# Editing a helical minibinder against a bacterial Ig-like domain

The starting design is a 64-residue minibinder with two helices, and its target is a bacterial Ig-like domain-containing protein. The design has no reliably predicted position on the target, so none of its residues can yet be assigned a contact.

Target sequence: MKTIFESPAERPAPFDMRRALRARRVGSIWAVEHYDLFGRLKSLEPSIRNIVPDEGLDAYQDIMGNAATQITTWYVVLFESDTTPAAGHTYAVPVYTEVNAAIDEATRPEWVEAASSGGSITNSANKATFTFNATKTAYGAALVGGGSAPTTKGDTAGGGTLLCSVKFGTAKPVVSADVLKITVTLNATDVP

Starting design: DKIFEFWLKIFYLISEDFLERYKESDDDKSEETKEEYESFLEIKKKFLDNADKYKKEEEKKKKQ

All structures and outcomes here are computed predictions, untested by experiment. Each step edits the best design so far, called the reference, and is compared with it. Edited residues always belong to the binder.

## Step 1: Lys9Glu and Leu13Met

Both edits lie in helix 1, reversing one charge and making a hydrophobic side chain more flexible. Neither old residue has a known partner. Predicted binding is essentially unchanged, and the start remains the reference. The binder still lacks a settled position.

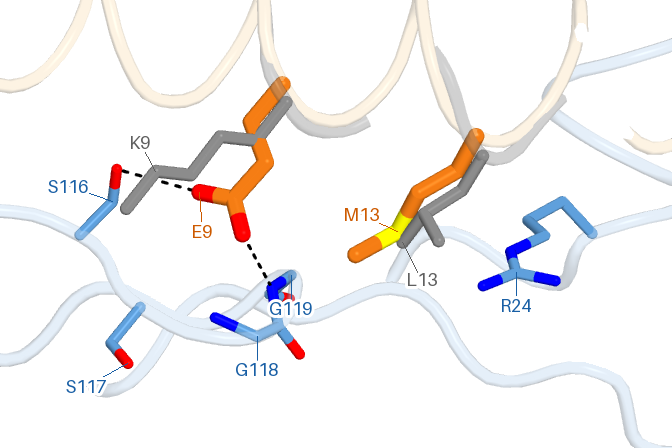
Lys9Glu and Leu13Met near target Arg24 and Ser116 to Gly119, with old side chains in gray, new ones in orange and target residues in blue. Here and below, any dashes link polar atoms that lie close in one sampled model; the text counts only contacts that most of the models share.

## Step 2: Leu13Gln, Ser39Gly and Asn50Val

Leu13 in helix 1 turns polar, while Ser39 and Asn50 in helix 2 lose their hydroxyl and amide. None has defined contacts. The variant is a poorer predicted binder and is dropped. Its placement stays uncertain, though glycine and valine both tend to suit helices poorly, which may contribute.

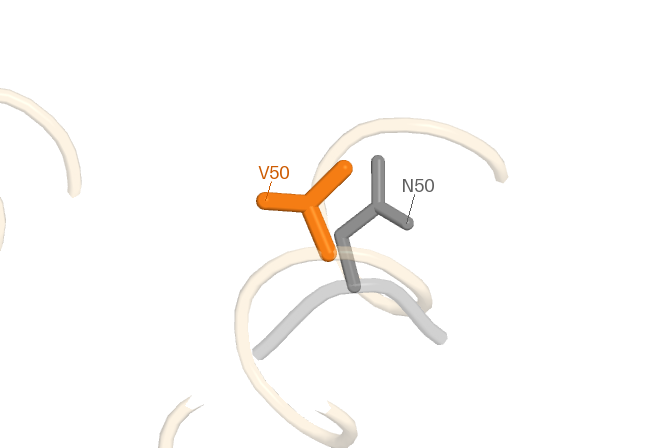
Asn50Val, with the old binder overlaid on the new pose and no target residue near enough to show.

## Step 3: Leu13Thr, Ile14Val and Phe18Ile

Three hydrophobic residues of helix 1, all without assigned partners, become smaller. This design is predicted to bind more weakly and is set aside. No dependable interface appears. The new side chains are all beta-branched and offer less nonpolar surface, so both helix stability and packing could suffer.

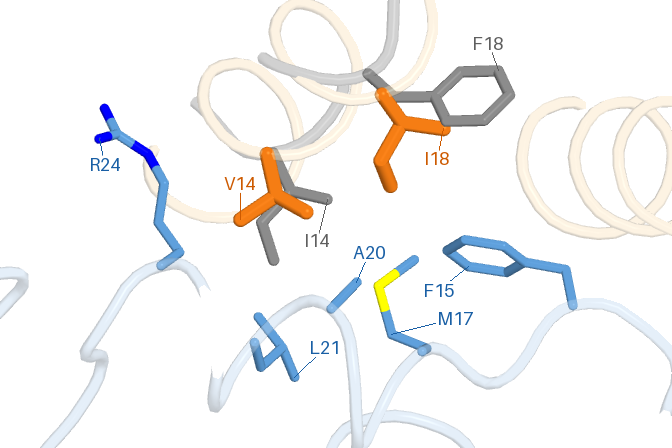
Ile14Val and Phe18Ile beside target Phe15, Met17, Ala20, Leu21 and Arg24.

## Step 4: Trp7Tyr, Ile10Phe and Ile43Leu

In helix 1, position 7 takes a smaller ring and position 10 gains one, while Ile43 in helix 2 becomes its isomer. The old contacts are unknown. A poorer predicted binder results, so the reference stands. With the position still unresolved, contacts cannot explain the decline.

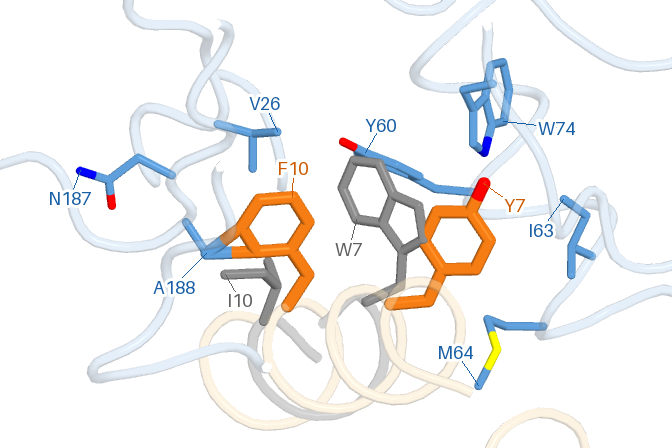
Trp7Tyr and Ile10Phe among target residues including Tyr60, Met64 and Ala188.

## Step 5: Ile14Gln and Glu36Ile

Helix 1 trades a hydrophobic residue for a polar one, and helix 2 does the reverse, at sites with no established contacts. The pair is predicted to bind more weakly and is discarded. The binder again has no firm placement, leaving the cause open.

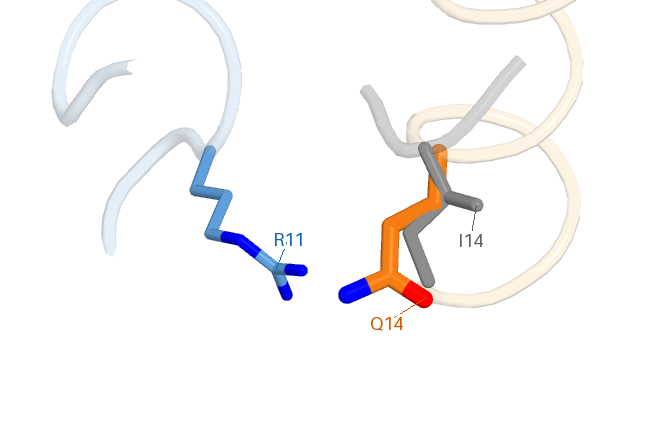
Ile14Gln and target Arg11, with the old binder overlaid on the new pose.

## Step 6: Glu32Arg and Lys46Leu

These helix 2 edits reverse one charge and remove another. Neither original residue has an identified partner. The outcome is a poorer predicted binder, and neither edit is kept. No reliable complex is available to show why.

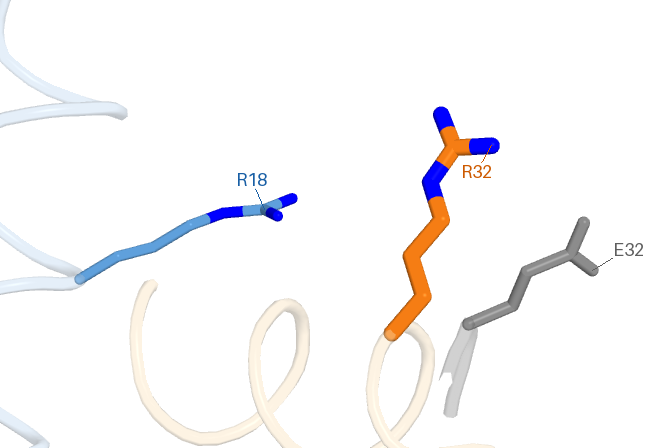
Glu32Arg and target Arg18, with the old binder overlaid on the new pose.

## Step 7: Glu5Tyr, Phe11Ile and Tyr54Trp

Helix 1 gains a ring at position 5 and loses one at 11, and the ring at 54 in helix 2 grows. What the old residues touch is undetermined. The variant is predicted to bind more weakly, leaving the start as the reference. Its docking is also too uncertain to interpret.

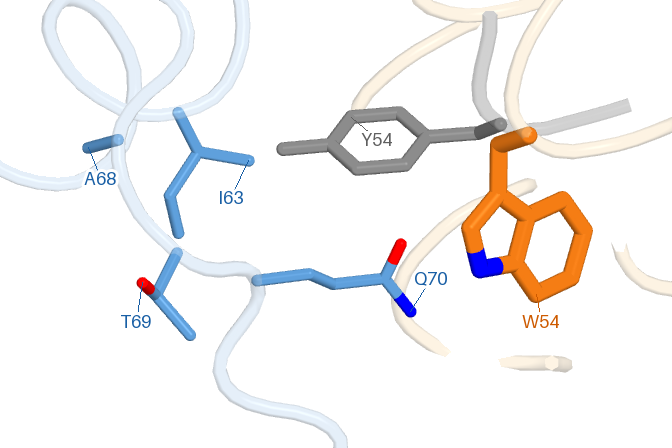
Tyr54Trp beside target Ile63, Ala68, Thr69 and Gln70.

## Step 8: Asp1Ser, Phe6Trp and Ile10Val

The N-terminal residue loses its acidic side chain, and in helix 1 position 6 grows while position 10 shrinks. None has a defined contact beforehand. This design is predicted to bind far more tightly and becomes the reference, carrying all three edits forward.

The binder now has a well-defined position. Trp6 packs against target Val26, Ser116, Gly119, Ser120, Ile121, Leu186 and Asn187, and hydrogen bonds to the Gly119 backbone. Val10 meets target Tyr60 and Ala188, and Ser1 rests on target Thr72. Tryptophan is a plausible anchor, since it offers a broad ring and an NH donor that phenylalanine lacks. Still, no variant separates its contribution from the other two.

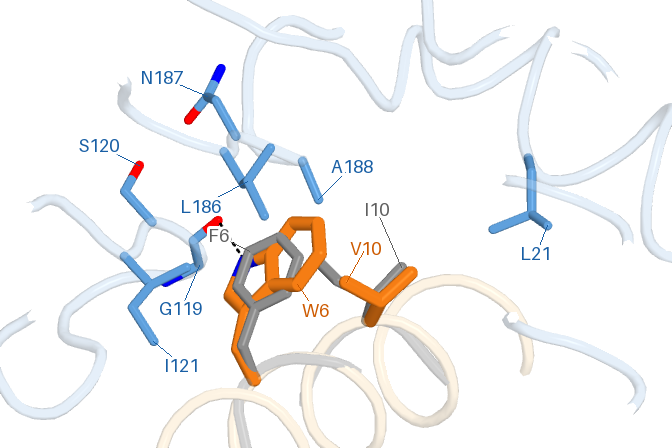
Phe6Trp and Ile10Val with target residues including Gly119, Ile121, Leu186 and Ala188.

## Step 9: Asp17Ser and Glu36Met

Asp17 in helix 1 forms a salt bridge with target Arg24, and Glu36 in helix 2 lies against target Phe15. Replacing both gives a much poorer predicted binder, which is dropped. The complex loses its defined arrangement. Serine cannot supply the charge that pairs with Arg24, a likely cost, although Met36 may share the blame.

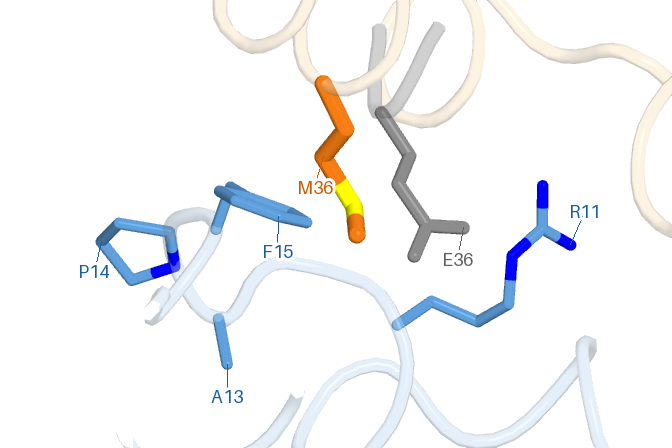
Glu36Met near target Arg11, Ala13, Pro14 and Phe15.

## Step 10: Leu13His and Glu32Asp

Leu13 in helix 1 touches target Arg24 and Ala188, while Glu32 in helix 2 touches target Pro12. The edited design is predicted to bind more weakly, so the step 8 reference stays.

His13 hydrogen bonds to target Arg24 and the Asp190 backbone and reaches Val191 and Pro192. The shorter Asp32 only grazes target Ala13. Elsewhere, binder Ile3 and Trp7 gain packing, but Trp6 loses target Val26, Glu35 loses target Pro12, and the Phe11 backbone loses its bond to target Tyr60. The new polar contacts may come at the price of shifting the binder.

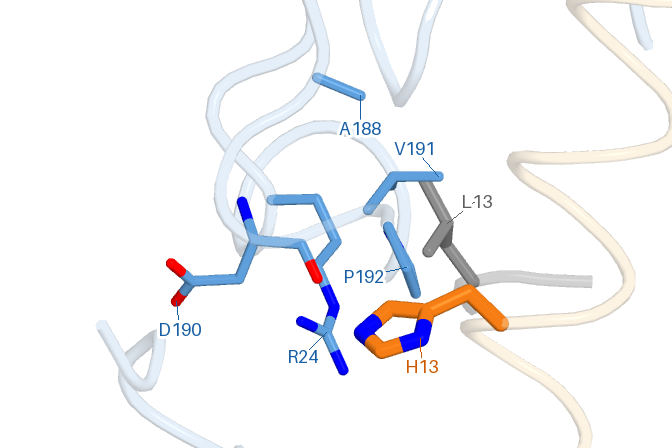
Leu13His with target Arg24, Ala188, Asp190, Val191 and Pro192.

## Step 11: Trp7Met and Phe18Tyr

Both sites are in helix 1. Trp7 packs against target Ala59, Tyr60 and Met64, with its backbone hydrogen bonded to Tyr60, and Phe18 contacts target Phe15. The variant is a better predicted binder and takes over as the reference.

Met7 keeps the backbone bond and packs against target Tyr60, Ile63 and Met64, while Tyr18 stays on Phe15. Binder Asn50 gains target Gly65 and Asn66, and binder Phe47 leaves Tyr60. Flexible methionine may fit this hydrophobic patch better than a rigid ring, but the added hydroxyl at 18 could also matter.

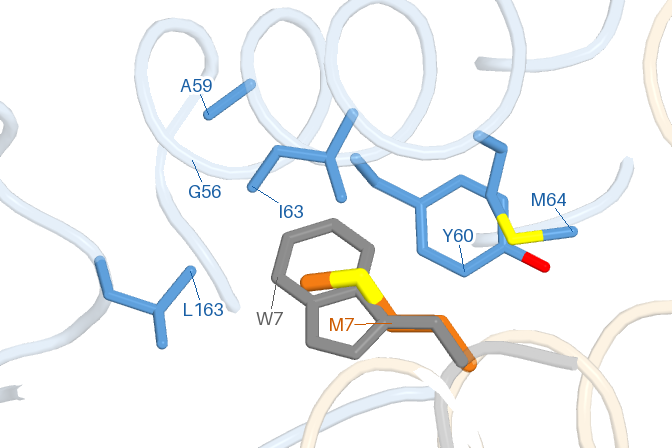
Trp7Met among target residues including Tyr60, Ile63, Met64 and Leu163.

## Step 12: Ile14Asp, Glu36Arg and Ser39Gln

Ile14 in helix 1 sits against target Met17, Ala20, Leu21 and Arg24. In helix 2, Glu36 touches target Phe15, and Ser39 packs on Pro14 and Phe15 while hydrogen bonding to the latter's backbone. Together the edits are predicted to bind far more weakly and are discarded. No dependable placement survives. Burying aspartate in a largely nonpolar patch is probably costly, and the longer Gln39 may crowd the target loop.

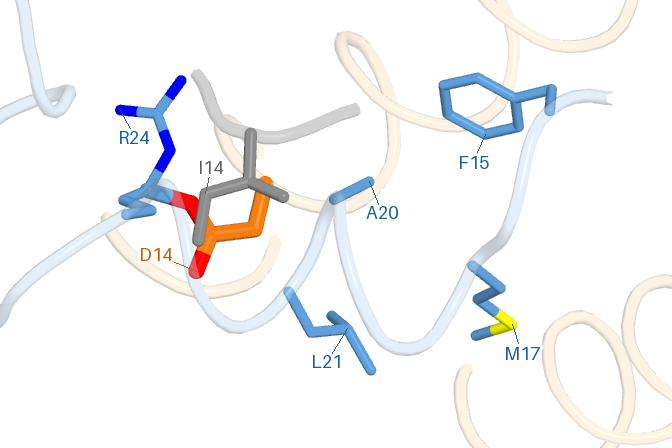
Ile14Asp facing target Phe15, Met17, Ala20, Leu21 and Arg24.

## Step 13: Phe4Ser, Met7Gln and Ser39Met

In helix 1, Phe4 covers target Ile63, Met64 and Gln70, and Met7 covers Tyr60, Ile63 and Met64. Ser39 in helix 2 contacts target Pro14 and Phe15. This is a far poorer predicted binder, and the reference holds. The docking becomes uncertain, plausibly because two hydrophobic side chains on one patch turn polar at once. Met39 also gives up the serine hydroxyl.

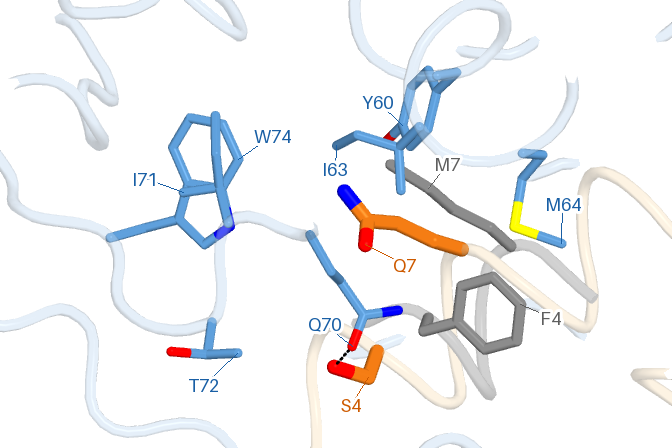
Met7Gln and Phe4Ser with target residues including Tyr60, Ile63, Met64 and Gln70.

## Step 14: Phe11Ile, Ser39Asp and Lys53Gln

Phe11 in helix 1 packs against target Met17, and its backbone bonds to target Tyr60. In helix 2, Ser39 meets target Pro14 and Phe15, and Lys53 brushes target Ala67. The design is predicted to bind much more weakly, so it is not kept.

Ile11 touches Tyr60 but loses Met17 and the hydrogen bond. Asp39 hardly reaches its loop, and Gln53 has no lasting contact. Binder Phe47 gains target Gln61, but Phe4 loses target Ile63, and Ile14 loses target Met17 and Leu21. The hydrophobic face seems to loosen, perhaps because isoleucine cannot fill the ring's space.

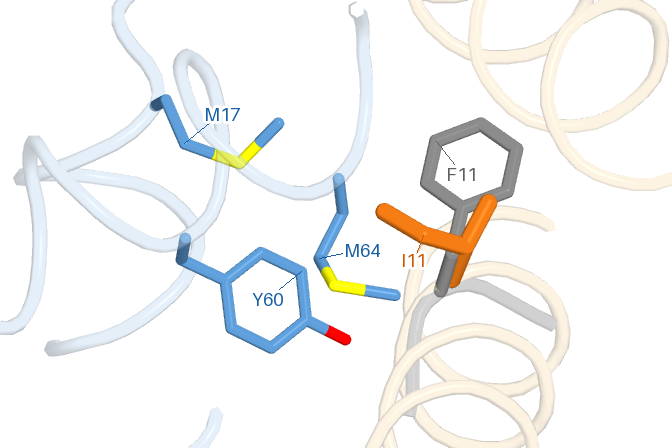
Phe11Ile beside target Met17, Tyr60 and Met64.

## Step 15: Lys9Glu, Phe47Val and Tyr54Val

Lys9 in helix 1 hydrogen bonds to the side chain and backbone of target Ser116. In helix 2, Phe47 packs against target Met17, Met64 and Gly65, and Tyr54 against target Gln70. The variant is predicted to bind more tightly and becomes the reference.

Glu9 bonds to Ser116 and the target Gly119 backbone. Val47 retains only Met64, and Val54 just skims Gln70. Binder Ser1 gains a hydrogen bond to Gln70, Ile3 gains target Trp111, and Leu13 gains target Ala188. Meanwhile, binder Trp6, Ile14 and Ser39 lose packing on target Asn187, Met17 and Phe15, respectively. Smaller helix 2 side chains may let helix 1 settle differently. Lys9Glu brought no gain alongside Leu13Met in step 1, so any benefit may depend on an already docked binder.

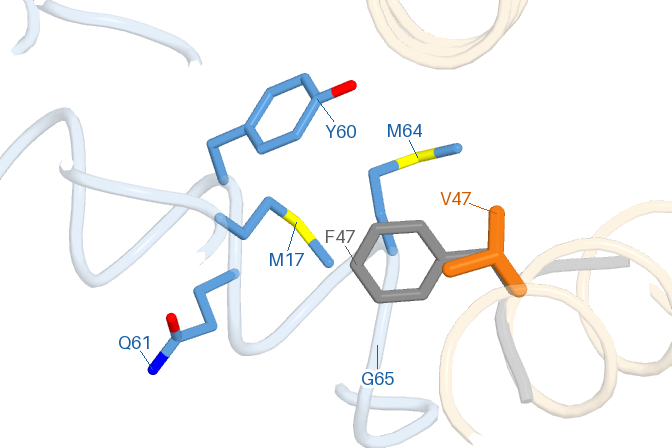
Phe47Val near target Met17, Tyr60, Gln61, Met64 and Gly65.

## The resulting design

The step 15 design is the best overall, a far better predicted binder than the start, with a confidently modelled interface. It carries Asp1Ser, Phe6Trp, Trp7Met, Lys9Glu, Ile10Val, Phe18Tyr, Phe47Val and Tyr54Val.

Final sequence: SKIFEWMLEVFYLISEDYLERYKESDDDKSEETKEEYESFLEIKKKVLDNADKVKKEEEKKKKQ

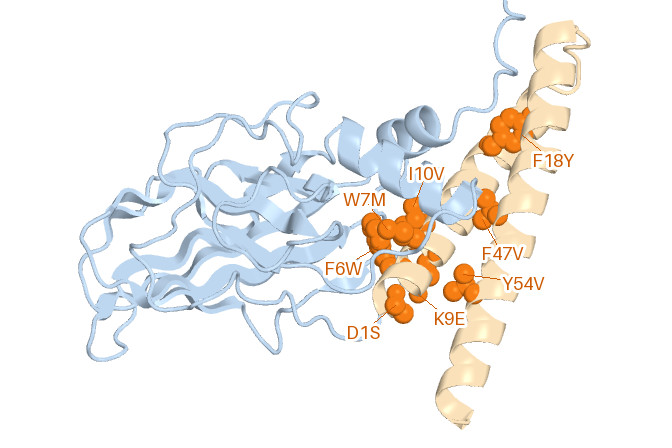
The final complex, with the target in pale blue, the binder in pale orange and side chains that differ from the start as orange spheres.

## What this target wants from a binder

Every step combines edits, so preferences at single positions are inferences. The predictions favor an interface carried mainly by helix 1, with tryptophan at 6 packing near target Ile121 and Leu186 and bonding to the Gly119 backbone. Phe4, Met7, Leu8 and a compact Val10 cover the target's Tyr60, Ile63 and Met64 patch. Phe11 and Ile14 supply hydrophobic packing against target Met17, Ala20 and Leu21.

Around this core, the predictions favor polar partners: Asp17 for target Arg24, Glu9 for target Ser116 and Gly119, and Ser1 for target Gln70. Binder Tyr18, Glu36, Phe40 and Ile43 gather around target Phe15, while valine suffices at 47 and 54.

They disfavor combinations that put polar residues at 4, 7, 13 or 14, remove the ring at 11 or the charge at 17, or replace Glu36 or Ser39. Added contacts alone do not ensure tighter predicted binding, especially when existing ones are lost in exchange.